The binder covered a helical surface of a MarR family EPS-associated transcriptional regulator from Alphaproteobacteria. Most of this surface lay along one helical stretch, where leucines, an isoleucine and a tyrosine formed a nonpolar strip bordered by arginines and glutamates. A helix from earlier in the chain adjoined one end.

Target sequence: MAGRPTKLNESARFRALRLLEKKPDVSQRELAEEIGVSVGSANYVVRALIEKGLVKVANFKAAKDKRQYSYILTPKGLAEKAALTGRFLVKRLKEYEALRKEIEELRLEDRPRSGEGPEVSPVDEDGGR

Starting sequence of the 87-residue minibinder: DADKFEKMVEMLMEMVEDLKEYFGEDDEDVQVAIAIMEDVKVLFRQLRRSGNKDRSLFYKFEEKMDILLSIIKEIIAELEDEEDEDD

The two are predicted to dock like this:
Amino acid sequence: MAGRPTKLNESARFRALRLLEKKPDVSQRELAEEIGVSVGSANYVVRALIEKGLVKVANFKAAKDKRQYSYILTPKGLAEKAALTGRFLVKRLKEYEALRKEIEELRLEDRPRSGEGPEVSPVDEDGGR
Amino acid sequence: DADKFEKMVEMLMEMVEDLKEYFGEDDEDVQVAIAIMEDVKVLFRQLRRSGNKDRSLFYKFEEKMDILLSIIKEIIAELEDEEDEDD
């Protein structure tokens, strides 16, 4: 079990591709924040995208005293991004509905129905503090 | 169950962000989803401040989430018909 804890999934792949398309010279830290992983895992994600032919590394001549790498999406990468957008939306919708059903089933097992359909309360507490 | 509702709100937020990216913020259906998403966030915040004790507020919160879900499903249904966007 000492392998990498974070595997490349559709969500991370989609977020990485989207960010790299908009900011080819993004830092590893920025990428990690967007994907929601550690900086080390972000490096793994980028390398996996390159291995799959979705992203290419391009040396970007930095003005200062440090070399910067930039990443560009290949045509295959752009197509994958588009496909992932649709699949990701459908997948999240299905996951949401599954969770909603789980909650609904638990309530049917444990809760009486007398509490359903209460009156809508017009009063907010936004100003009370 | 509070953790599960927080997850559901987070998932809705992510779906709305994906809709904005795919269709653009200026899309009319996306704009409706954005507005209802804001209502969901406000109601969820109010619920947490009440300690999840306000049953009327809880039903309003669930109603808003269901409405948002319906809108997202309608938008995604159009996308599923056009998922043949291969290279």
């Amino acid at each position: 079990m000492a392998g990498r804890p974070t595997k490349l999934n559709e969500s991370a792949r989609f977020r990485a591709l989207r960010l790299l398309e908009k900011k080819p010279d993004v830092s590893q830290r920025e990428l990690a924040e967007e994907i929601g992983v550690s900086v080390g895992s972000a490096n793994y994600v980028v390398r996996a995208l390159i291995e799959k032919g979705l992203v290419k590394v391009a040396n970007f001549k930095a003005a200062k005293d440090k070399r910067q790498y930039s990443y560009i999406l290949t045509p295959k990468g752009l197509a994958e991004k588009a496909a992932l957008t649709g699949r990701f939306l459908v997948k999240r919708l299905k996951e949401y509905e599954a969770l909603r059903k789980e909650i609904e089933e638990l309530r049917l097992e444990d809760r009486p129905r007398s509490g359903e359909g209460p009156e809508v309360s017009p009063v907010d507490e936004d100003g009370g503090r | 169950d509070a953790d599960k509702f927080e997850k559901m709100v987070e998932m809705l937020m992510e779906m709305v962000e994906d809709l904005k990216e795919y269709f653009g913020e200026d899309d009319e259906d996306v704009q409706v989803a954005i507005a209802i998403m804001e209502d969901v966030k406000v109601l969820f915040r109010q619920l947490r401040r009440s300690g999840n004790k306000d049953r009327s507020l809880f039903y309003k919160f669930e109603e808003k989430m269901d409405i948002l879900l319906s809108i997202i499903k309608e938008i995604i249904a159009e996308l599923e018909d056009e998922e043949d966007e291969d290279d």

All structures and effects on binding described here were predicted by computation, and none was measured.

Binder helix 1 laid Met8, Met11, Leu12, Met15 and Leu19 along the target strip, which ran from Leu89 through Tyr96 to Ile103. Helix 3 added nonpolar contacts and salt bridges beside it. Each step made one mutation in the baseline, the best design up to that point, and was judged against that baseline.

The first step, K60E in helix 3, left predicted binding essentially unchanged. Neither the lysine nor the glutamate made a lasting contact with the target, which probably explains why even a reversal of charge was tolerated. The starting design remained the baseline.

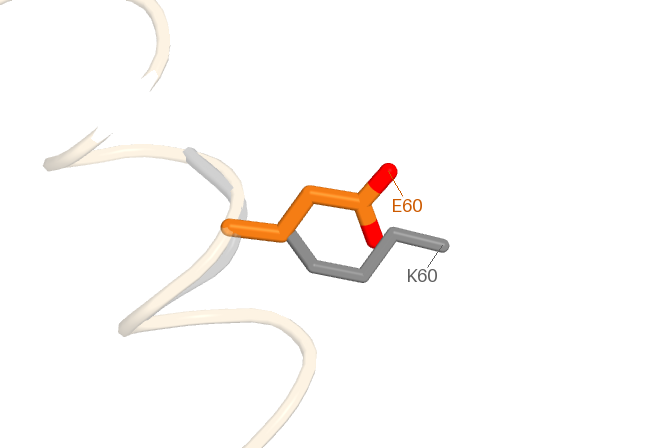
K60E, with the old side chain in gray and the new in orange; target residues, blue in the close-ups, are too distant to be drawn here. Only one of the repeated predictions is pictured each time, with dashes for its possible hydrogen bonds; the text goes by what most predictions agree on, which may be fewer bonds.

The mutation L12R, in helix 1, came out far behind in the prediction. Binder Leu12 had rested against target Tyr96, whereas the arginine variant could not be placed reliably on the target, so its contacts were unknown. A long, charged side chain may have been hard to accommodate among the nonpolar groups around that ring. Leucine was retained.

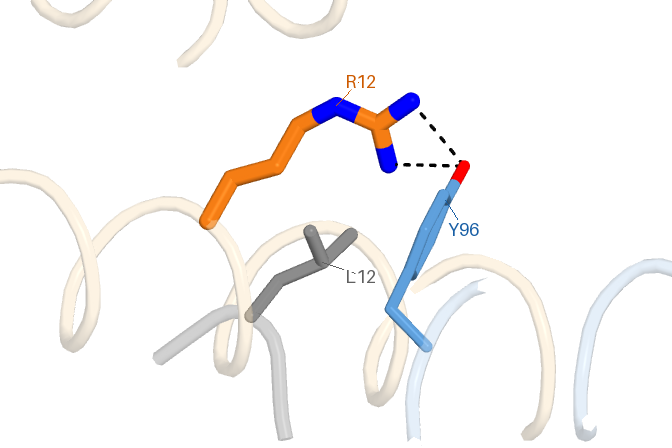
L12R beside target Tyr96.

L12K, at the same position, was predicted to be deleterious, though less severely than arginine. Again the model gave no dependable arrangement to compare with the leucine's contact on target Tyr96. The two results suggested that this site disfavored a positive charge, which is costly to remove from water, but they did not test uncharged polar groups. The baseline stood.

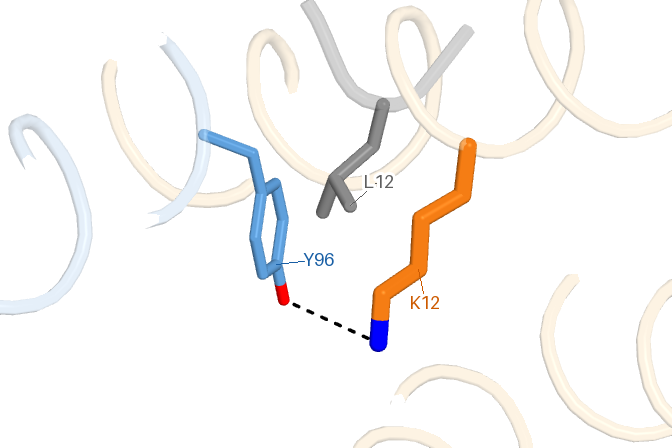
L12K beside target Tyr96.

With M11L in helix 1, predicted binding was improved. The methionine had lain against target Glu95 and Tyr96, and the leucine kept both contacts while also reaching target Arg92. Charged residues have nonpolar stems that can serve as packing surfaces, and the branched, less flexible leucine may have fitted them better. Elsewhere, binder Lys73 came near the similarly charged target Arg100. M11L entered the baseline.

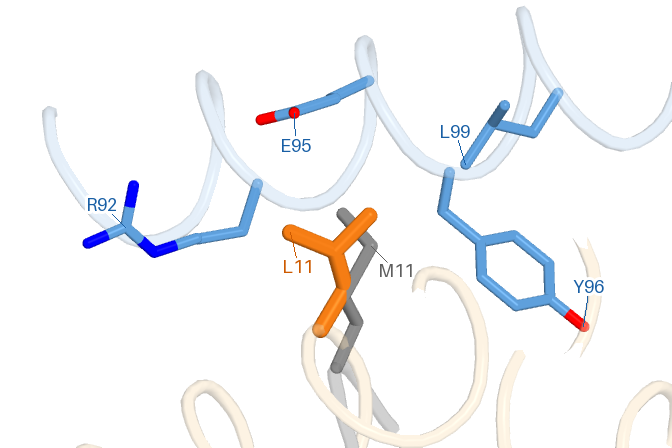
M11L among target Arg92, Glu95, Tyr96 and Leu99.

E21A, toward the end of helix 1, was predicted to be neutral. The binder's glutamate had leaned on target Arg18 but also lay near the target's own Glu21. Alanine only grazed target Arg18 and Lys81. Lost contact and relief from repulsion may have offset each other, and the mutation was not kept.

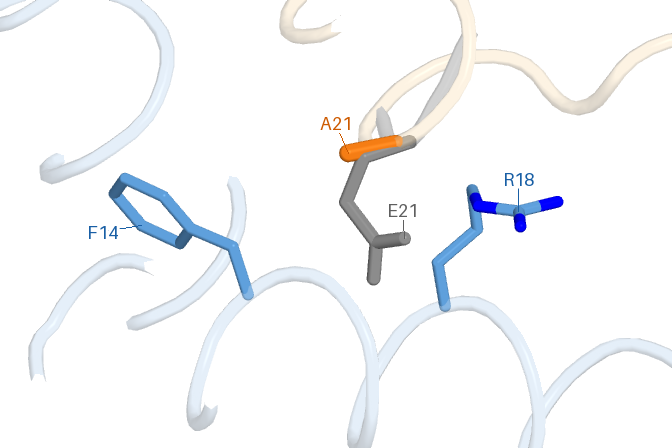
E21A with target Phe14 and Arg18.

The next step, M15E, reduced predicted binding. In the middle of helix 1, Met15 had fitted against target Leu89, Arg92 and Leu93. Glutamate formed a salt bridge with that arginine and touched target Phe88, but gave up both leucines. The binder also shifted, and its Lys4 lost contact with target Glu102 and Ile103. The new ion pair apparently could not repay the loss of central nonpolar packing, so methionine stayed.

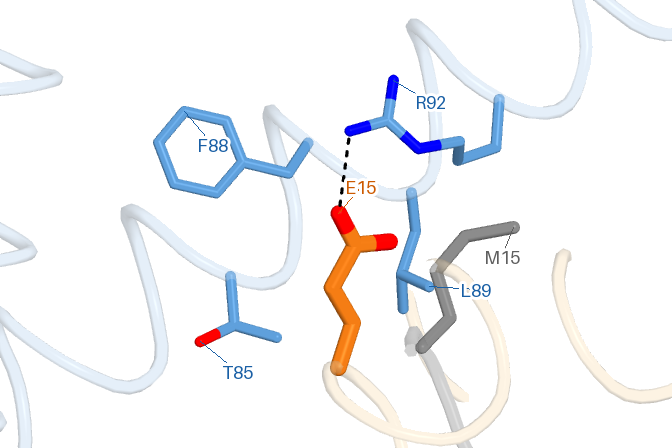
M15E with target Thr85, Phe88, Leu89 and Arg92.

E21D came out about level with the baseline in the prediction. The shorter aspartate stayed against target Arg18, formed a salt bridge with it and no longer lay close to target Glu21. Farther along the interface, however, binder Met8 lost its contact with target Ile103. The attractive local chemistry yielded no clear overall gain, and glutamate was retained.

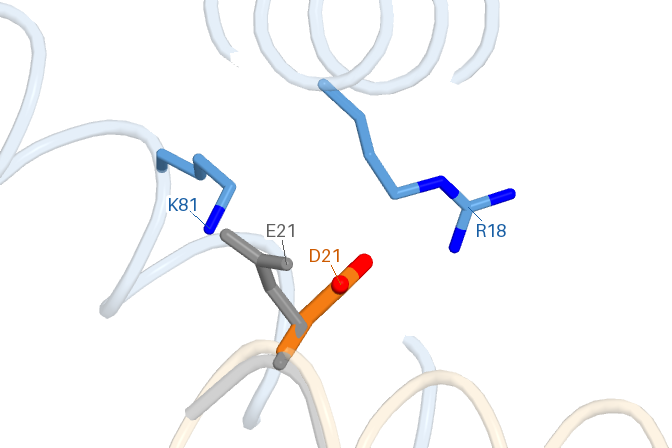
E21D with target Arg18 and Lys81.

Predicted binding was essentially unchanged by D18N in helix 1. The aspartate had formed a salt bridge with target Arg18 and touched target Leu89, while asparagine, similar in size but uncharged, lay against target Phe88 instead. Nearby binder residues also changed partners. The negative charge therefore seemed dispensable, although removing it in this way did not displace the baseline.

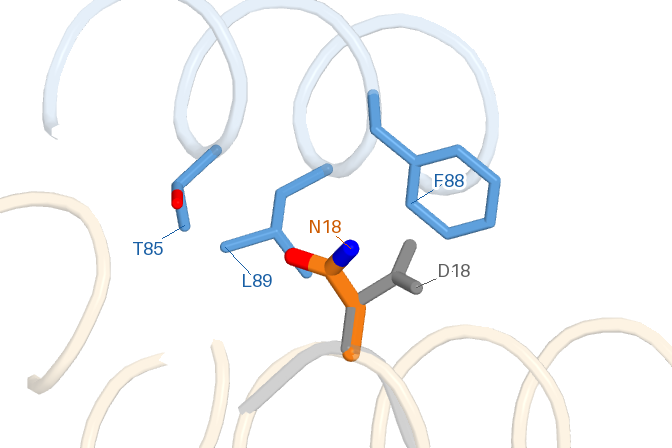
D18N with target Thr85, Phe88 and Leu89.

In helix 3, L69V was predicted to be neutral. Leucine had spanned target Leu93 and Tyr96, and the shorter valine reached only the tyrosine. Binder Glu62 meanwhile gained a salt bridge with target Arg100, and binder Lys73 no longer sat near that arginine. These electrostatic changes may have balanced the lost packing. The baseline kept leucine.

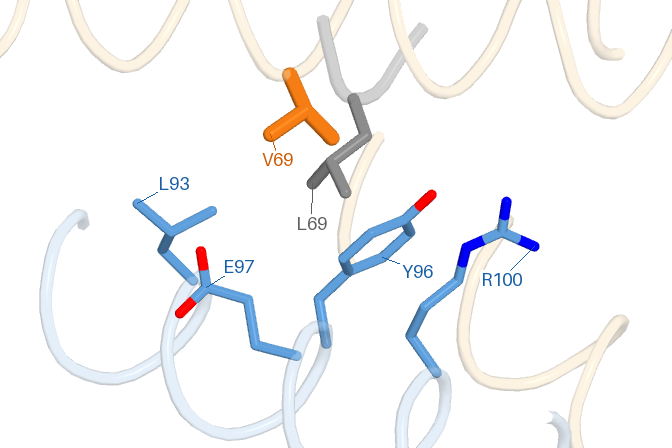
L69V with target Leu93, Tyr96, Glu97 and Arg100.

D18V came out ahead in the prediction. Valine gave up the aspartate's salt bridge with target Arg18 but nestled among target Phe14, Arg18, Phe88 and Leu89. Around it, binder Glu14 exchanged its salt bridge with target Arg92 for one with target Arg15, and binder Glu21 paired with target Arg18. Because asparagine had removed the same charge without benefit, the gain plausibly came from filling a largely nonpolar patch while neighboring glutamates satisfied the arginines. The baseline now carried M11L/D18V.

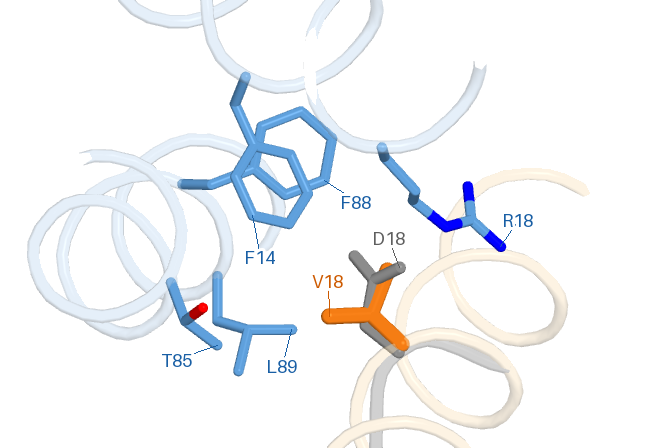
D18V among target Phe14, Arg18, Thr85, Phe88 and Leu89.

The helix 3 mutation M65A was predicted to be deleterious. Both methionine and alanine made only glancing contact with target Tyr96, so direct contacts did not explain the result. Binder Glu62 lost its salt bridge with target Arg107, although binder Met8 and Phe58 gained contact with target Ile103. The methionine may have supported the arrangement of the binder's helices, and it was kept.

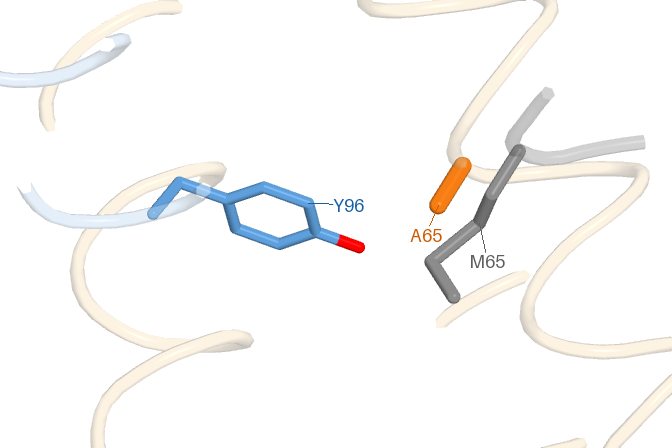
M65A beside target Tyr96.

F5L, early in helix 1, made no appreciable difference to predicted binding. Phenylalanine and leucine each rested on target Ile103, suggesting that an aliphatic side chain could serve this contact as well as an aromatic ring. The mutation was not carried forward.

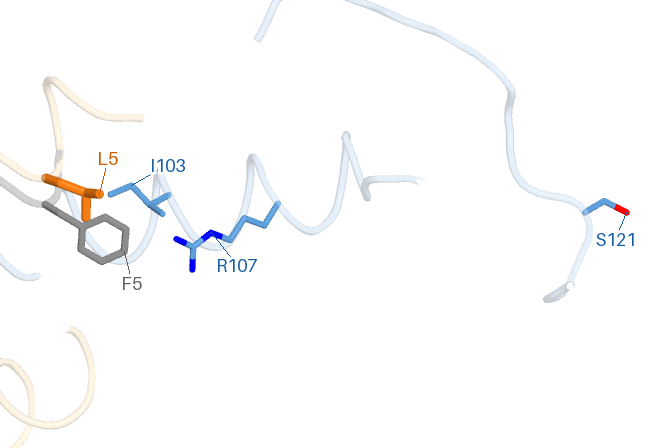
F5L with target Ile103, Arg107 and Ser121.

L12Q was predicted to be beneficial. Glutamine preserved the leucine's packing against target Tyr96 and added a hydrogen bond to it. Tyrosine offers both a nonpolar ring and a polar hydroxyl, and a neutral amide on a hydrocarbon stem can complement both. This could explain why glutamine suited a site where arginine and lysine had fallen behind, although those were tested in an earlier baseline. The baseline became M11L/L12Q/D18V.

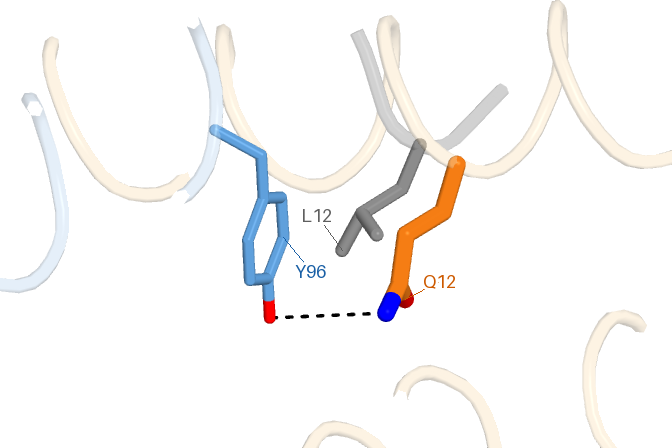
L12Q beside target Tyr96.

At the far end of helix 3, L79F left predicted binding about the same. Leucine had only skimmed target Thr85, Gly86 and Leu89, whereas the larger phenylalanine settled against the threonine and glycine. Closer contact at this margin of the interface brought no clear advantage, and leucine remained.

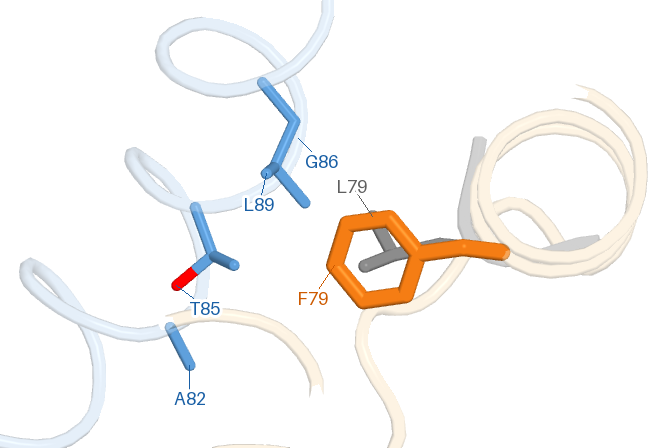
L79F with target Ala82, Thr85, Gly86 and Leu89.

D3A, near the beginning of helix 1, was neutral in the prediction. Neither side chain engaged the target consistently, so there was no interface contact to lose or gain. Alanine generally favors helices, but no benefit was evident here and the baseline was left as it was.

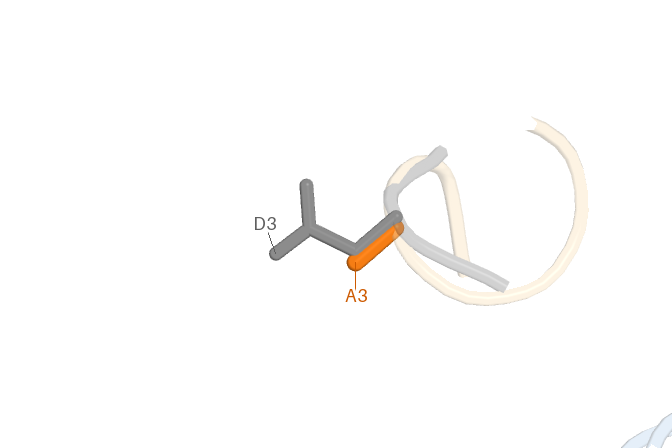
D3A, with no target residue near enough to be drawn.

With Q12S, the design came out behind in the prediction. Serine lost the glutamine's hydrogen bond to target Tyr96 and scarcely reached that residue at all. Being polar and uncharged was apparently insufficient, as the side chain also needed the length to meet its partner. Glutamine was retained.

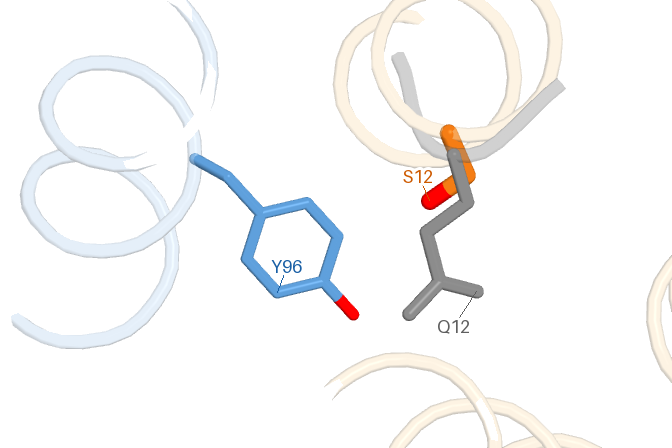
Q12S beside target Tyr96.

D1Q, in the loop at the binder's amino terminus, was predicted to be neutral. Aspartate had brushed target Leu106, and glutamine lay against target Ile103 instead. Chain ends are often mobile, which may be why the new contact counted for little. The mutation was not adopted.

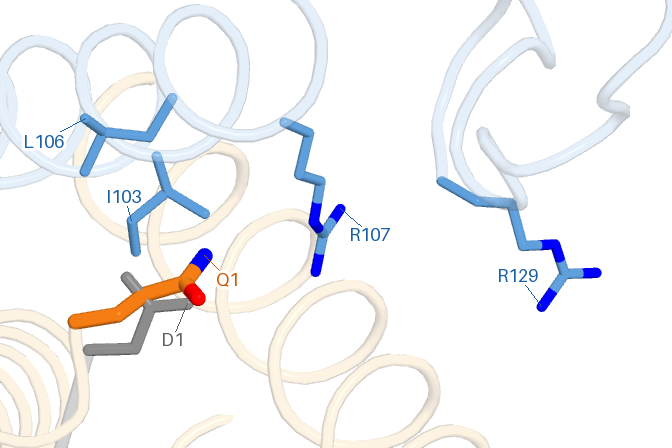
D1Q with target Ile103, Leu106, Arg107 and Arg129.

The best design overall was M11L/L12Q/D18V, with all three mutations in helix 1. It came out far ahead of the starting design in the prediction, and its interface was modelled with confidence.

Final sequence: DADKFEKMVELQMEMVEVLKEYFGEDDEDVQVAIAIMEDVKVLFRQLRRSGNKDRSLFYKFEEKMDILLSIIKEIIAELEDEEDEDD

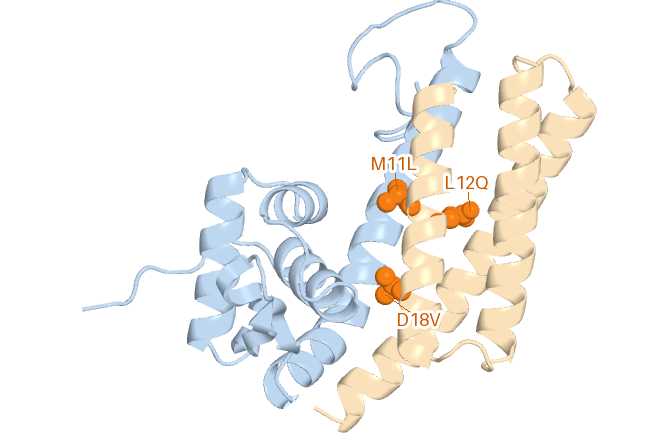
The whole final complex, with the target in pale blue, the binder in pale orange and the M11L/L12Q/D18V side chains as orange spheres.

For this target, the predictions favored a helix with a largely nonpolar face along the strip from target Leu89 to Ile103. Binder position 11 did better with leucine than methionine against target Arg92, Glu95 and Tyr96. Position 15 favored methionine over glutamate across target Leu89 and Leu93, and position 18 favored valine over aspartate or asparagine beside target Phe14 and Leu89. Position 12 did best with glutamine, uncharged and long enough both to lie against target Tyr96 and to hydrogen-bond with it. Binder Met8, Met65 and Leu69 completed the surroundings of that tyrosine, with valine tolerated at position 69.

Charged side chains were accommodated along the borders. In the final model, binder Glu14 paired with target Arg15, binder Glu21 with target Arg18 and Lys22, and binder Glu62 and Asp66 with target Arg107 and Arg100, respectively. Binder Lys4 and Lys73 likewise met target Glu102 and Glu97, though most of these pairs were never tested individually. Mutations at the margins or away from the target made little difference. What the predictions disfavored was a positive charge or a short serine at binder position 12, an acid in place of the nonpolar side chain at position 15, and truncation to alanine at position 65.